# Designing a minibinder for EspR

The target is the bacterial nucleoid-associated protein EspR.

Target sequence: MSKTFAARLNRLFDTVYPPGRGPHTSAEVIGALKAEGVTMSAPYLSQLRSGNRTNPSATTMTALANFFRIKPAYFTDDEYYEKLDKELTWLASMRDEGVRRIAARTVGLSQESQQDLAQKVDELRRRENLDG

Starting binder sequence: SKKDKEMEKIVEEAMKRVSEFLSNFIKDEKDRKEIEKIVKKILYKALKGESSFRSAREEFRKEIKKVNSNIDEYILIVLMEFIFYARITFDR

Co-folded model of the target and the binder:
Amino acid sequence: MSKTFAARLNRLFDTVYPPGRGPHTSAEVIGALKAEGVTMSAPYLSQLRSGNRTNPSATTMTALANFFRIKPAYFTDDEYYEKLDKELTWLASMRDEGVRRIAARTVGLSQESQQDLAQKVDELRRRENLDG
Amino acid sequence: SKKDKEMEKIVEEAMKRVSEFLSNFIKDEKDRKEIEKIVKKILYKALKGESSFRSAREEFRKEIKKVNSNIDEYILIVLMEFIFYARITFDR
């Protein structure tokens, strides 16, 4: 009850993706669902993620949960949601600590070296289709 | 059983990515093999529900430092990310 369907769905996008890559895209989810025989339009998924559509069918919820390899109860059972979200928070905190440790290793680098690193970071973000 | 087969598939997937990661960051092959053994052990415990995420990290740090006391904490954190992700997507 504490979070909307949109909030719960976006939490999965933000946190549940294999190590060594970034978050799944909506297009990737749509493609994977189509391969499983479930049709979902890009506008419809966008509306679910924005909260403009609030009552997805059980079939829709199950398909989305299966993509992320979690139980549909995550969407419908507040007790299960709270249990899983605690673990998602732990995963997110480990990722955040990892990023902070990389950043800390820039201390002591020359300004020229830090600028070189910043340019490399921008390049990687473009390559991975992350906005700046 | 079906659950056992799923567990083995998850472990296999995770260990392939762990090996690839370690090859980029740990030069010594003997160290990599020992670290992989430790990761696999802790991963099985996590998938079976035999440890908490917090206790798994502390056990992992302790055992990894026995292999090589100079291993960067960042490496430990990334390896724990592999374990946490597998646990979350297996509990299904």
């Amino acid at each position: 009850m504490s979070k909307t369907f949109a909030a719960r769905l976006n939490r999965l996008f933000d946190t549940v993706y294999p190590p060594g890559r970034g978050p799944h895209t909506s297009a990737e989810v749509i493609g994977a669902l189509k391969a499983e025989g479930v049709t979902m339009s890009a506008p419809y998924l966008s509306q679910l993620r924005s909260g403009n559509r609030t009552n997805p069918s059980a079939t829709t919820m199950t398909a989305l949960a299966n993509f992320f390899r979690i139980k549909p109860a995550y969407f419908t059972d507040d007790e299960y949601y709270e249990k899983l979200d605690k673990e998602l928070t732990w995963l997110a905190s480990m990722r955040d600590e990892g990023v902070r440790r990389i950043a800390a290793r820039t201390v002591g680098l020359s300004q020229e070296s830090q600028q070189d690193l910043a340019q490399k970071v921008d390049e990687l973000r473009r390559r991975e289709n992350l906005d700046g | 059983s079906k659950k056992d087969k799923e567990m083995e598939k998850i472990v296999e997937e995770a260990m392939k990515r762990v090996s690839e990661f370690l090859s980029n960051f740990i030069k010594d092959e003997k160290d990599r093999k020992e670290i992989e053994k430790i990761v696999k052990k802790i991963l099985y415990k996590a998938l079976k529900g035999e440890s908490s995420f917090r206790s798994a990290r502390e056990e992992f740090r302790k055992e990894i430092k026995k292999v090589n006391s100079n291993i960067d904490e960042y490496i430990l954190i990334v390896l724990m990310e592999f374990i946490f992700y597998a646990r979350i997507t297996f509990d299904r």

All structures and binding effects described here are predicted by computation, and none has been measured.

## Along the binder's helices

What does E73K/I77K/R92S do to the starting design? Binder E73 lies against target R101, near the like-charged E97. I77 packs on target M94, E97, G98 and R101, and R92 on R69 and I70.

Result: The mutant is predicted to be strongly deleterious, with no reliable binding pose. Lysine at 77 may put a charge where close packing is needed, though its effect is not isolated.

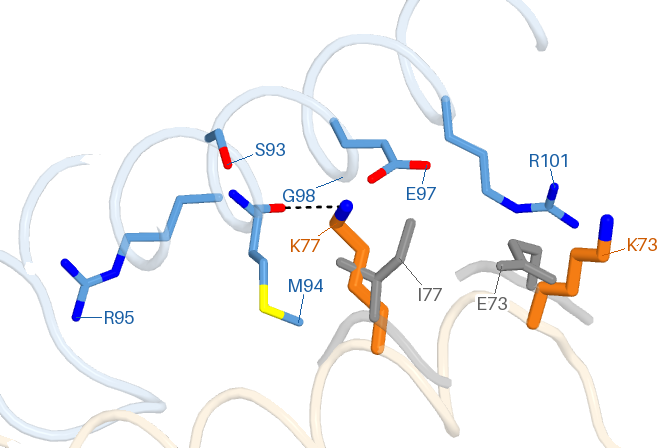
I77K and E73K near target M94, E97, G98 and R101, with old side chains gray, new ones orange and target residues blue. Each close-up shows one of several predicted models, with close polar atoms joined by dashes; some don't hold up in repeat predictions, and the text doesn't count them.

How does F53A/R57Q/F84L fare? Binder F53 contacts target E87 and W90, R57 lies on M94 and forms a salt bridge with E97, and F84 covers W90 and M94.

Result: The predicted effect is neutral, so the starting design remains the current lead. A53 only grazes target W90, but Q57 packs there, and L84 meets W90, L91 and M94. This repacking may offset the lost rings and salt bridge.

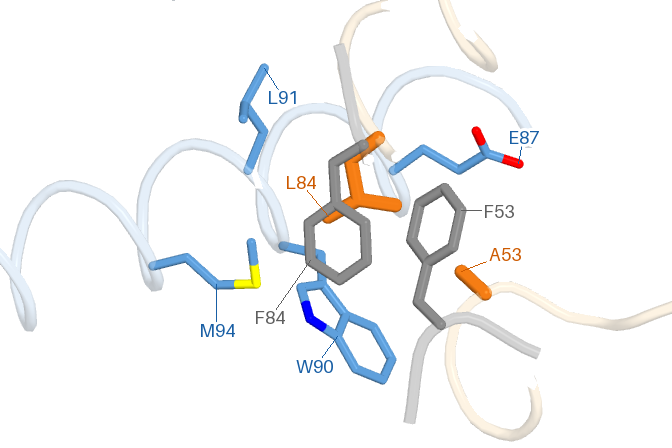
F84L and F53A beside target E87, W90, L91 and M94.

What about E81M/F82P/T89F, all in binder helix 4? E81 forms a salt bridge with target R95 and, like F82, touches P19. T89 rests on target R69.

Result: This combination is predicted to be highly deleterious, and no dependable pose emerges. Proline lacks the backbone NH that a helix needs, so P82 is a plausible culprit.

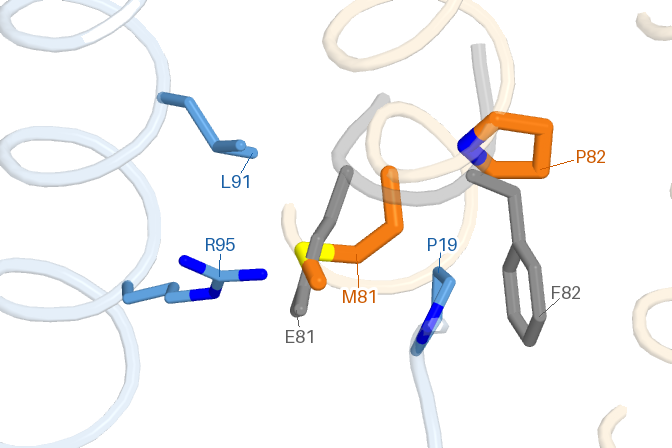
E81M and F82P, overlaid on the earlier pose, near target P19, L91 and R95.

## The binder's C-terminal end and central contacts

What follows from Y85W/R87F/R92E? Binder Y85 lies along the target's V16–P19 loop, R87 pairs with target E87, and R92 contacts R69 and I70.

Result: A strongly deleterious effect is predicted, with the binder's placement uncertain. Tryptophan may fit the loop poorly, and phenylalanine cannot replace a salt bridge.

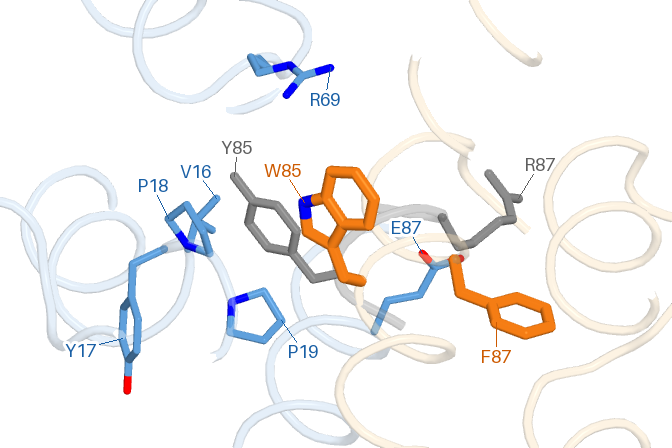
Y85W and R87F, overlaid on the earlier pose, by the target's V16–P19 loop, R69 and E87.

How does V39T/R92Q compare? Binder V39, in helix 2, has no lasting target contact, while the terminal R92 lies on target R69 and I70.

Result: The pair is predicted to be beneficial, and this mutant becomes the current lead. T39 stays off the interface and Q92 just brushes target K71. Removing a positive charge near target R69 and K71 may help, but V39T could also contribute.

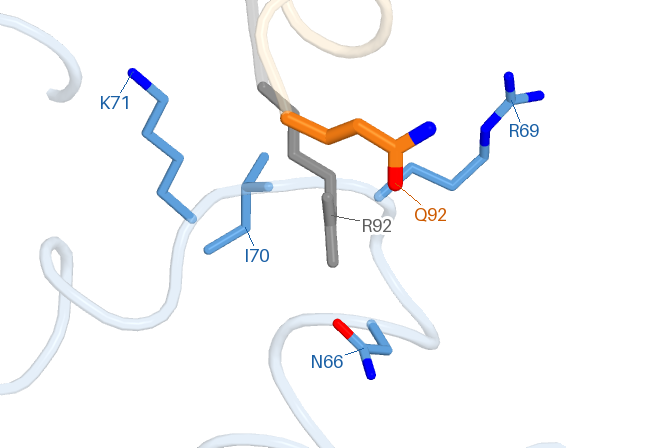
R92Q near target N66, R69, I70 and K71.

What happens with R54L/E81L/I88K? Binder R54 grazes target W90, and E81 touches P19 and L91 while pairing with R95. I88 sits against target E87, L88 and L91.

Result: These mutations are predicted to be severely deleterious and yield no credible pose. K88 probably brings a charge against the target's leucines, while L81 offers R95 no polar partner.

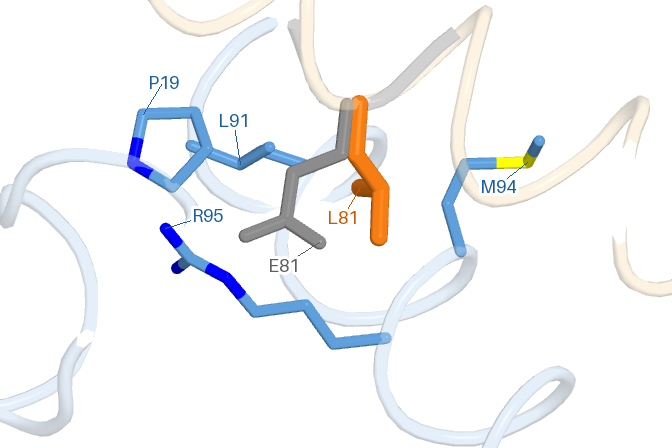
E81L, overlaid on the earlier pose, among target P19, L91, M94 and R95.

And N24K/R57Y/D91N? Binder N24, in helix 1, is off the interface. R57 contacts target M94 and E97, and D91 lightly touches K71 and Y80.

Result: The prediction is strongly deleterious. K24 makes no steady contact, N91 still skims target K71, and Y57 trades the E97 salt bridge for W90. Binder Y74, Y85 and I88 lose some packing, despite gains elsewhere. Since R57Q was tolerated, the ring's bulk may matter more than the lost charge.

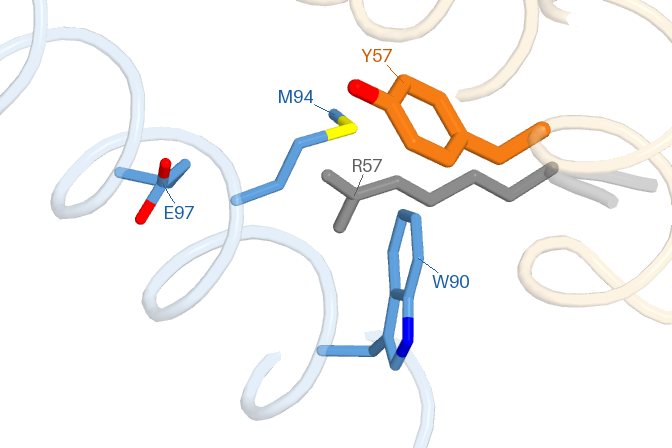
R57Y near target W90, M94 and E97.

What does R17D/I77V/F84W change? Binder R17, in helix 1, grazes target P18 and P19, and I77 contacts M94, E97, G98 and R101. F84 has no steady contact in the current lead.

Result: This set is predicted to be beneficial and is carried forward. D17 leaves the interface, V77 keeps target M94 and E97, and W84 packs against and hydrogen-bonds to E87. Binder Y74 gains target R101, and Y85 gains L91. The indole NH, which phenylalanine lacks, and the smaller valine may both improve the fit.

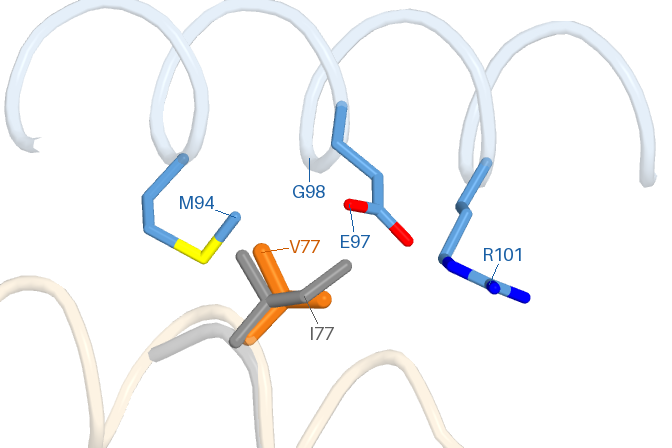
I77V facing target M94, E97, G98 and R101.

How do the conservative swaps E81D/R87K/I88L fare? Binder E81 pairs with target R95 and R87 with target E87, while I88 packs on E87, L88 and L91.

Result: Together they are predicted to be strongly deleterious. D81 keeps its salt bridge, but K87 has no steady partner, and L88 shifts to target V16, L84 and L88. Binder W84 also stops packing on target E87. Side-chain shape, beyond charge or hydrophobicity, seems to matter here.

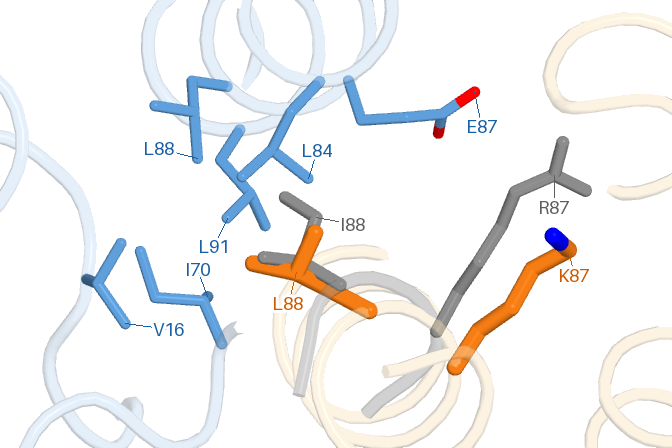
I88L and R87K near target V16, L84, E87, L88 and L91.

## Around target W90, M94 and R95

What is the effect of R54Y/E81D/Q92H? Binder R54 rests on target W90, E81 contacts P19 and R95, and Q92 brushes K71.

Result: The mutant is predicted to be deleterious. Y54 only grazes target W90, D81 and H92 keep the earlier contacts, and binder Y85 loses target L91. These modest changes do not clearly explain the outcome.

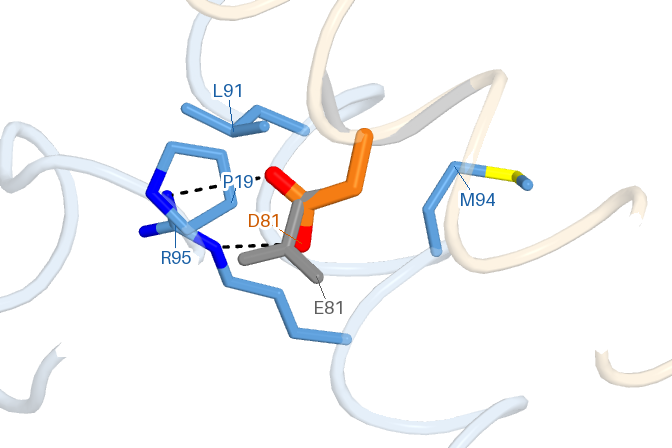
E81D beside target P19, L91, M94 and R95.

What about R54E/R57F/L76I? Binder R54 and R57, in helix 3, meet target W90 and the M94/E97 pair, respectively. L76, in helix 4, has no steady target contact.

Result: Here the prediction is heavily deleterious, and the binder shifts. E54 hydrogen-bonds to target W90, F57 covers W90 and M94, and I76 stays clear. Binder Y74 loses target G98 and R101, and V77 loses E97. As with R57Y, a ring at 57 may draw the binder away from its contacts near G98.

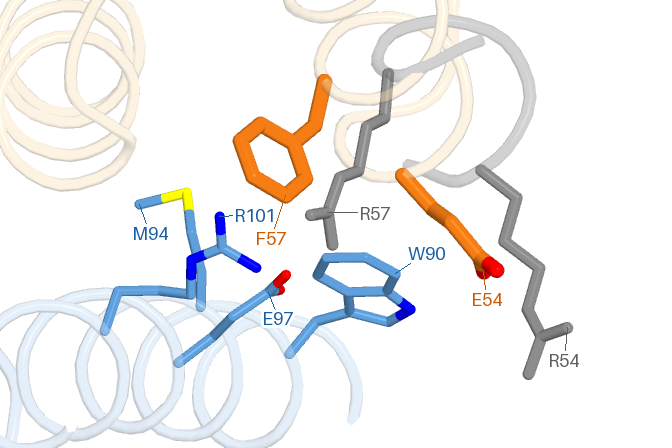
R57F and R54E near target W90, M94, E97 and R101.

## The binder's aromatic residues and their neighbors

How does E73K/Y74Q/Y85T perform? Binder E73 touches target R101, Y74 covers G98, R101 and I102, and Y85 spans the V16–P19 loop and L91.

Result: It is predicted to be strongly deleterious, without a trustworthy pose. The smaller polar side chains probably cannot replace the broad tyrosine surfaces, and K73 may repel target R101.

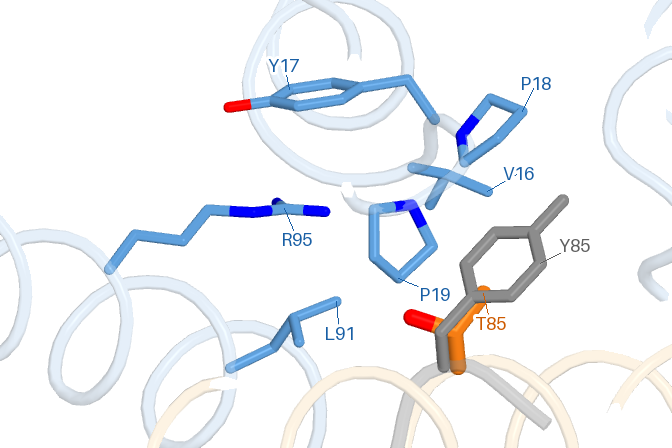
Y85T beside the target's V16–P19 loop, L91 and R95.

What comes of V77R/R87K/I88F? Binder V77 lies on target M94 and E97, R87 pairs with target E87, and I88 meets E87, L88 and L91.

Result: No reliable complex emerges, and the change is predicted to be highly deleterious. R77 and F88 may be too large for sites suited to compact, branched residues. R87K also featured in an earlier deleterious mutant.

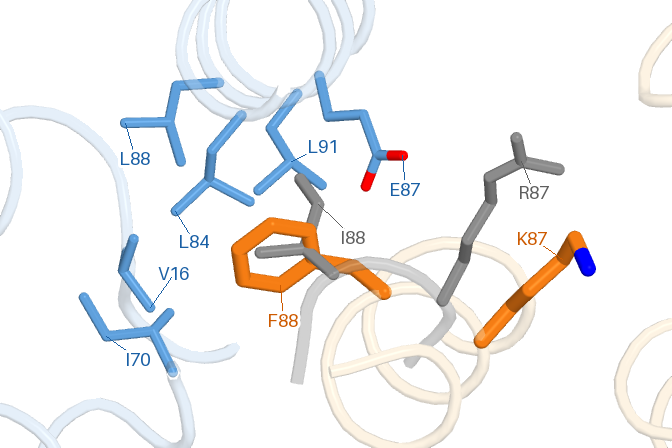
I88F and R87K near target I70, L84, E87, L88 and L91.

And F53L/F82I/Y85R? Binder F53 covers target W90 and M94, F82 touches P19, and Y85 lines the V16–P19 loop and L91.

Result: The trio is predicted to be severely deleterious, leaving the pose unresolved. Position 53 has tolerated alanine, so suspicion falls more on R85, which puts a charge against a largely nonpolar loop.

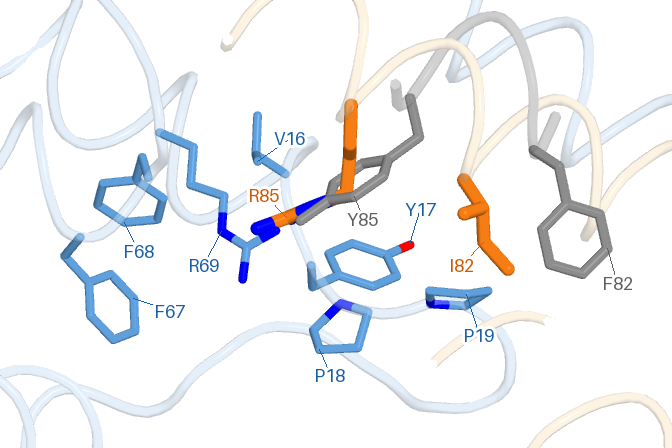
Y85R and F82I near the target's V16–P19 loop and R69.

## Polar contacts along helix 4 and the tail

What does E81Q/F82K/D91N bring? Binder E81 forms a salt bridge with target R95, both E81 and F82 touch P19, and D91 skims K71.

Result: The mutant is predicted to be beneficial and takes over as the current lead. Q81 hydrogen-bonds to the target's M94 backbone and packs on M94 and R95, while K82 keeps P19. N91 hydrogen-bonds to the backbone of target R69 and K71 and packs on I70 and K71. Amides can donate hydrogen bonds where carboxylates cannot, which may outweigh the lost salt bridge. D91N made no such bonds alongside N24K/R57Y, so context seems to matter.

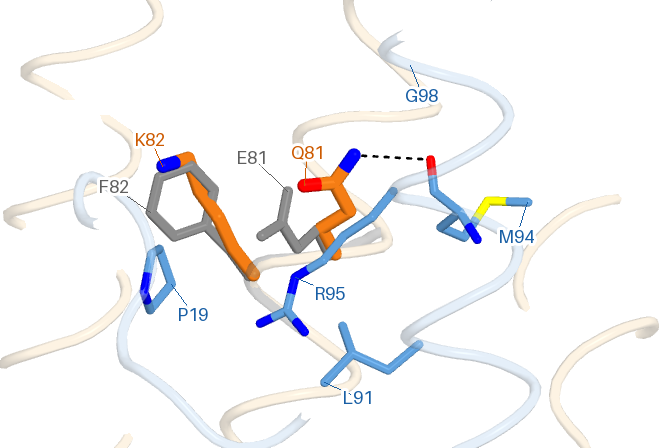
E81Q and F82K near target P19, M94 and R95.

How does V77D/W84A compare? Binder V77 packs on target M94 and E97, and W84 packs against and hydrogen-bonds to E87.

Result: A strongly deleterious effect is predicted. D77 keeps target M94 and gains a salt bridge with R101, while A84 touches W90 instead of E87. The new ion pair apparently cannot make up for losing the indole and placing an acid near target E97.

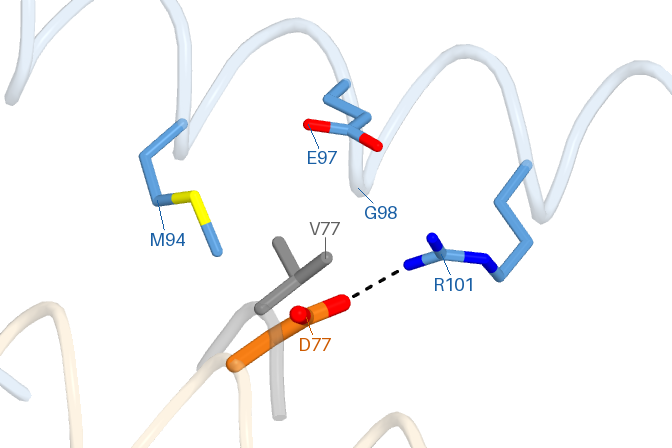
V77D facing target M94, E97, G98 and R101.

## What EspR wants from a binder

The best design carries R17D/V39T/I77V/E81Q/F82K/F84W/D91N/R92Q. It is predicted to bind far better than the starting design, with a confidently modelled interface.

Final binder sequence: SKKDKEMEKIVEEAMKDVSEFLSNFIKDEKDRKEIEKITKKILYKALKGESSFRSAREEFRKEIKKVNSNIDEYILVVLMQKIWYARITFNQ

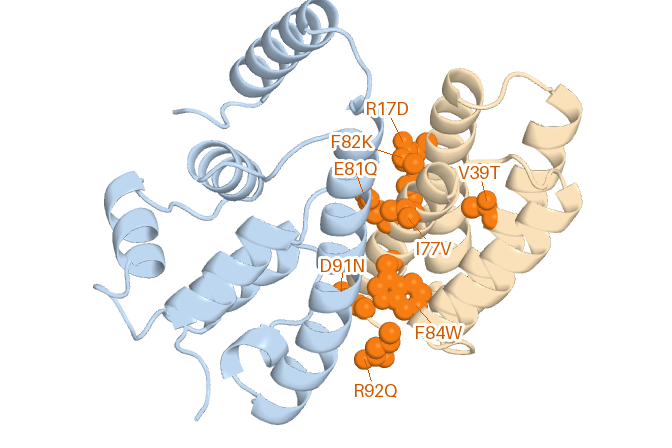
The final complex, with the target pale blue, the binder pale orange and side chains that differ from the start as orange spheres.

Mutations were made in groups, so preferences at single positions are inferences. The predictions favor an interface carried by binder helix 4: tyrosine at 74 over target G98, R101 and I102, a compact nonpolar residue at 77 against M94, tyrosine at 85 along the V16–P19 loop, and isoleucine at 88 against L88 and L91. From helix 3, F53, R54 and R57 cover target W90 and M94, with some tolerance for change at 53 and 57.

The favored polar contacts are binder W84 and R87 with target E87, D72 with R105, and amides at 81 and 91 that reach the target's backbone, with glutamine at 92 beside K71. The predictions argue against charges at 77, lysine or a ring at 88, rings at 57, proline within helix 4, shortening 81 to aspartate, and replacing Y85 or R87.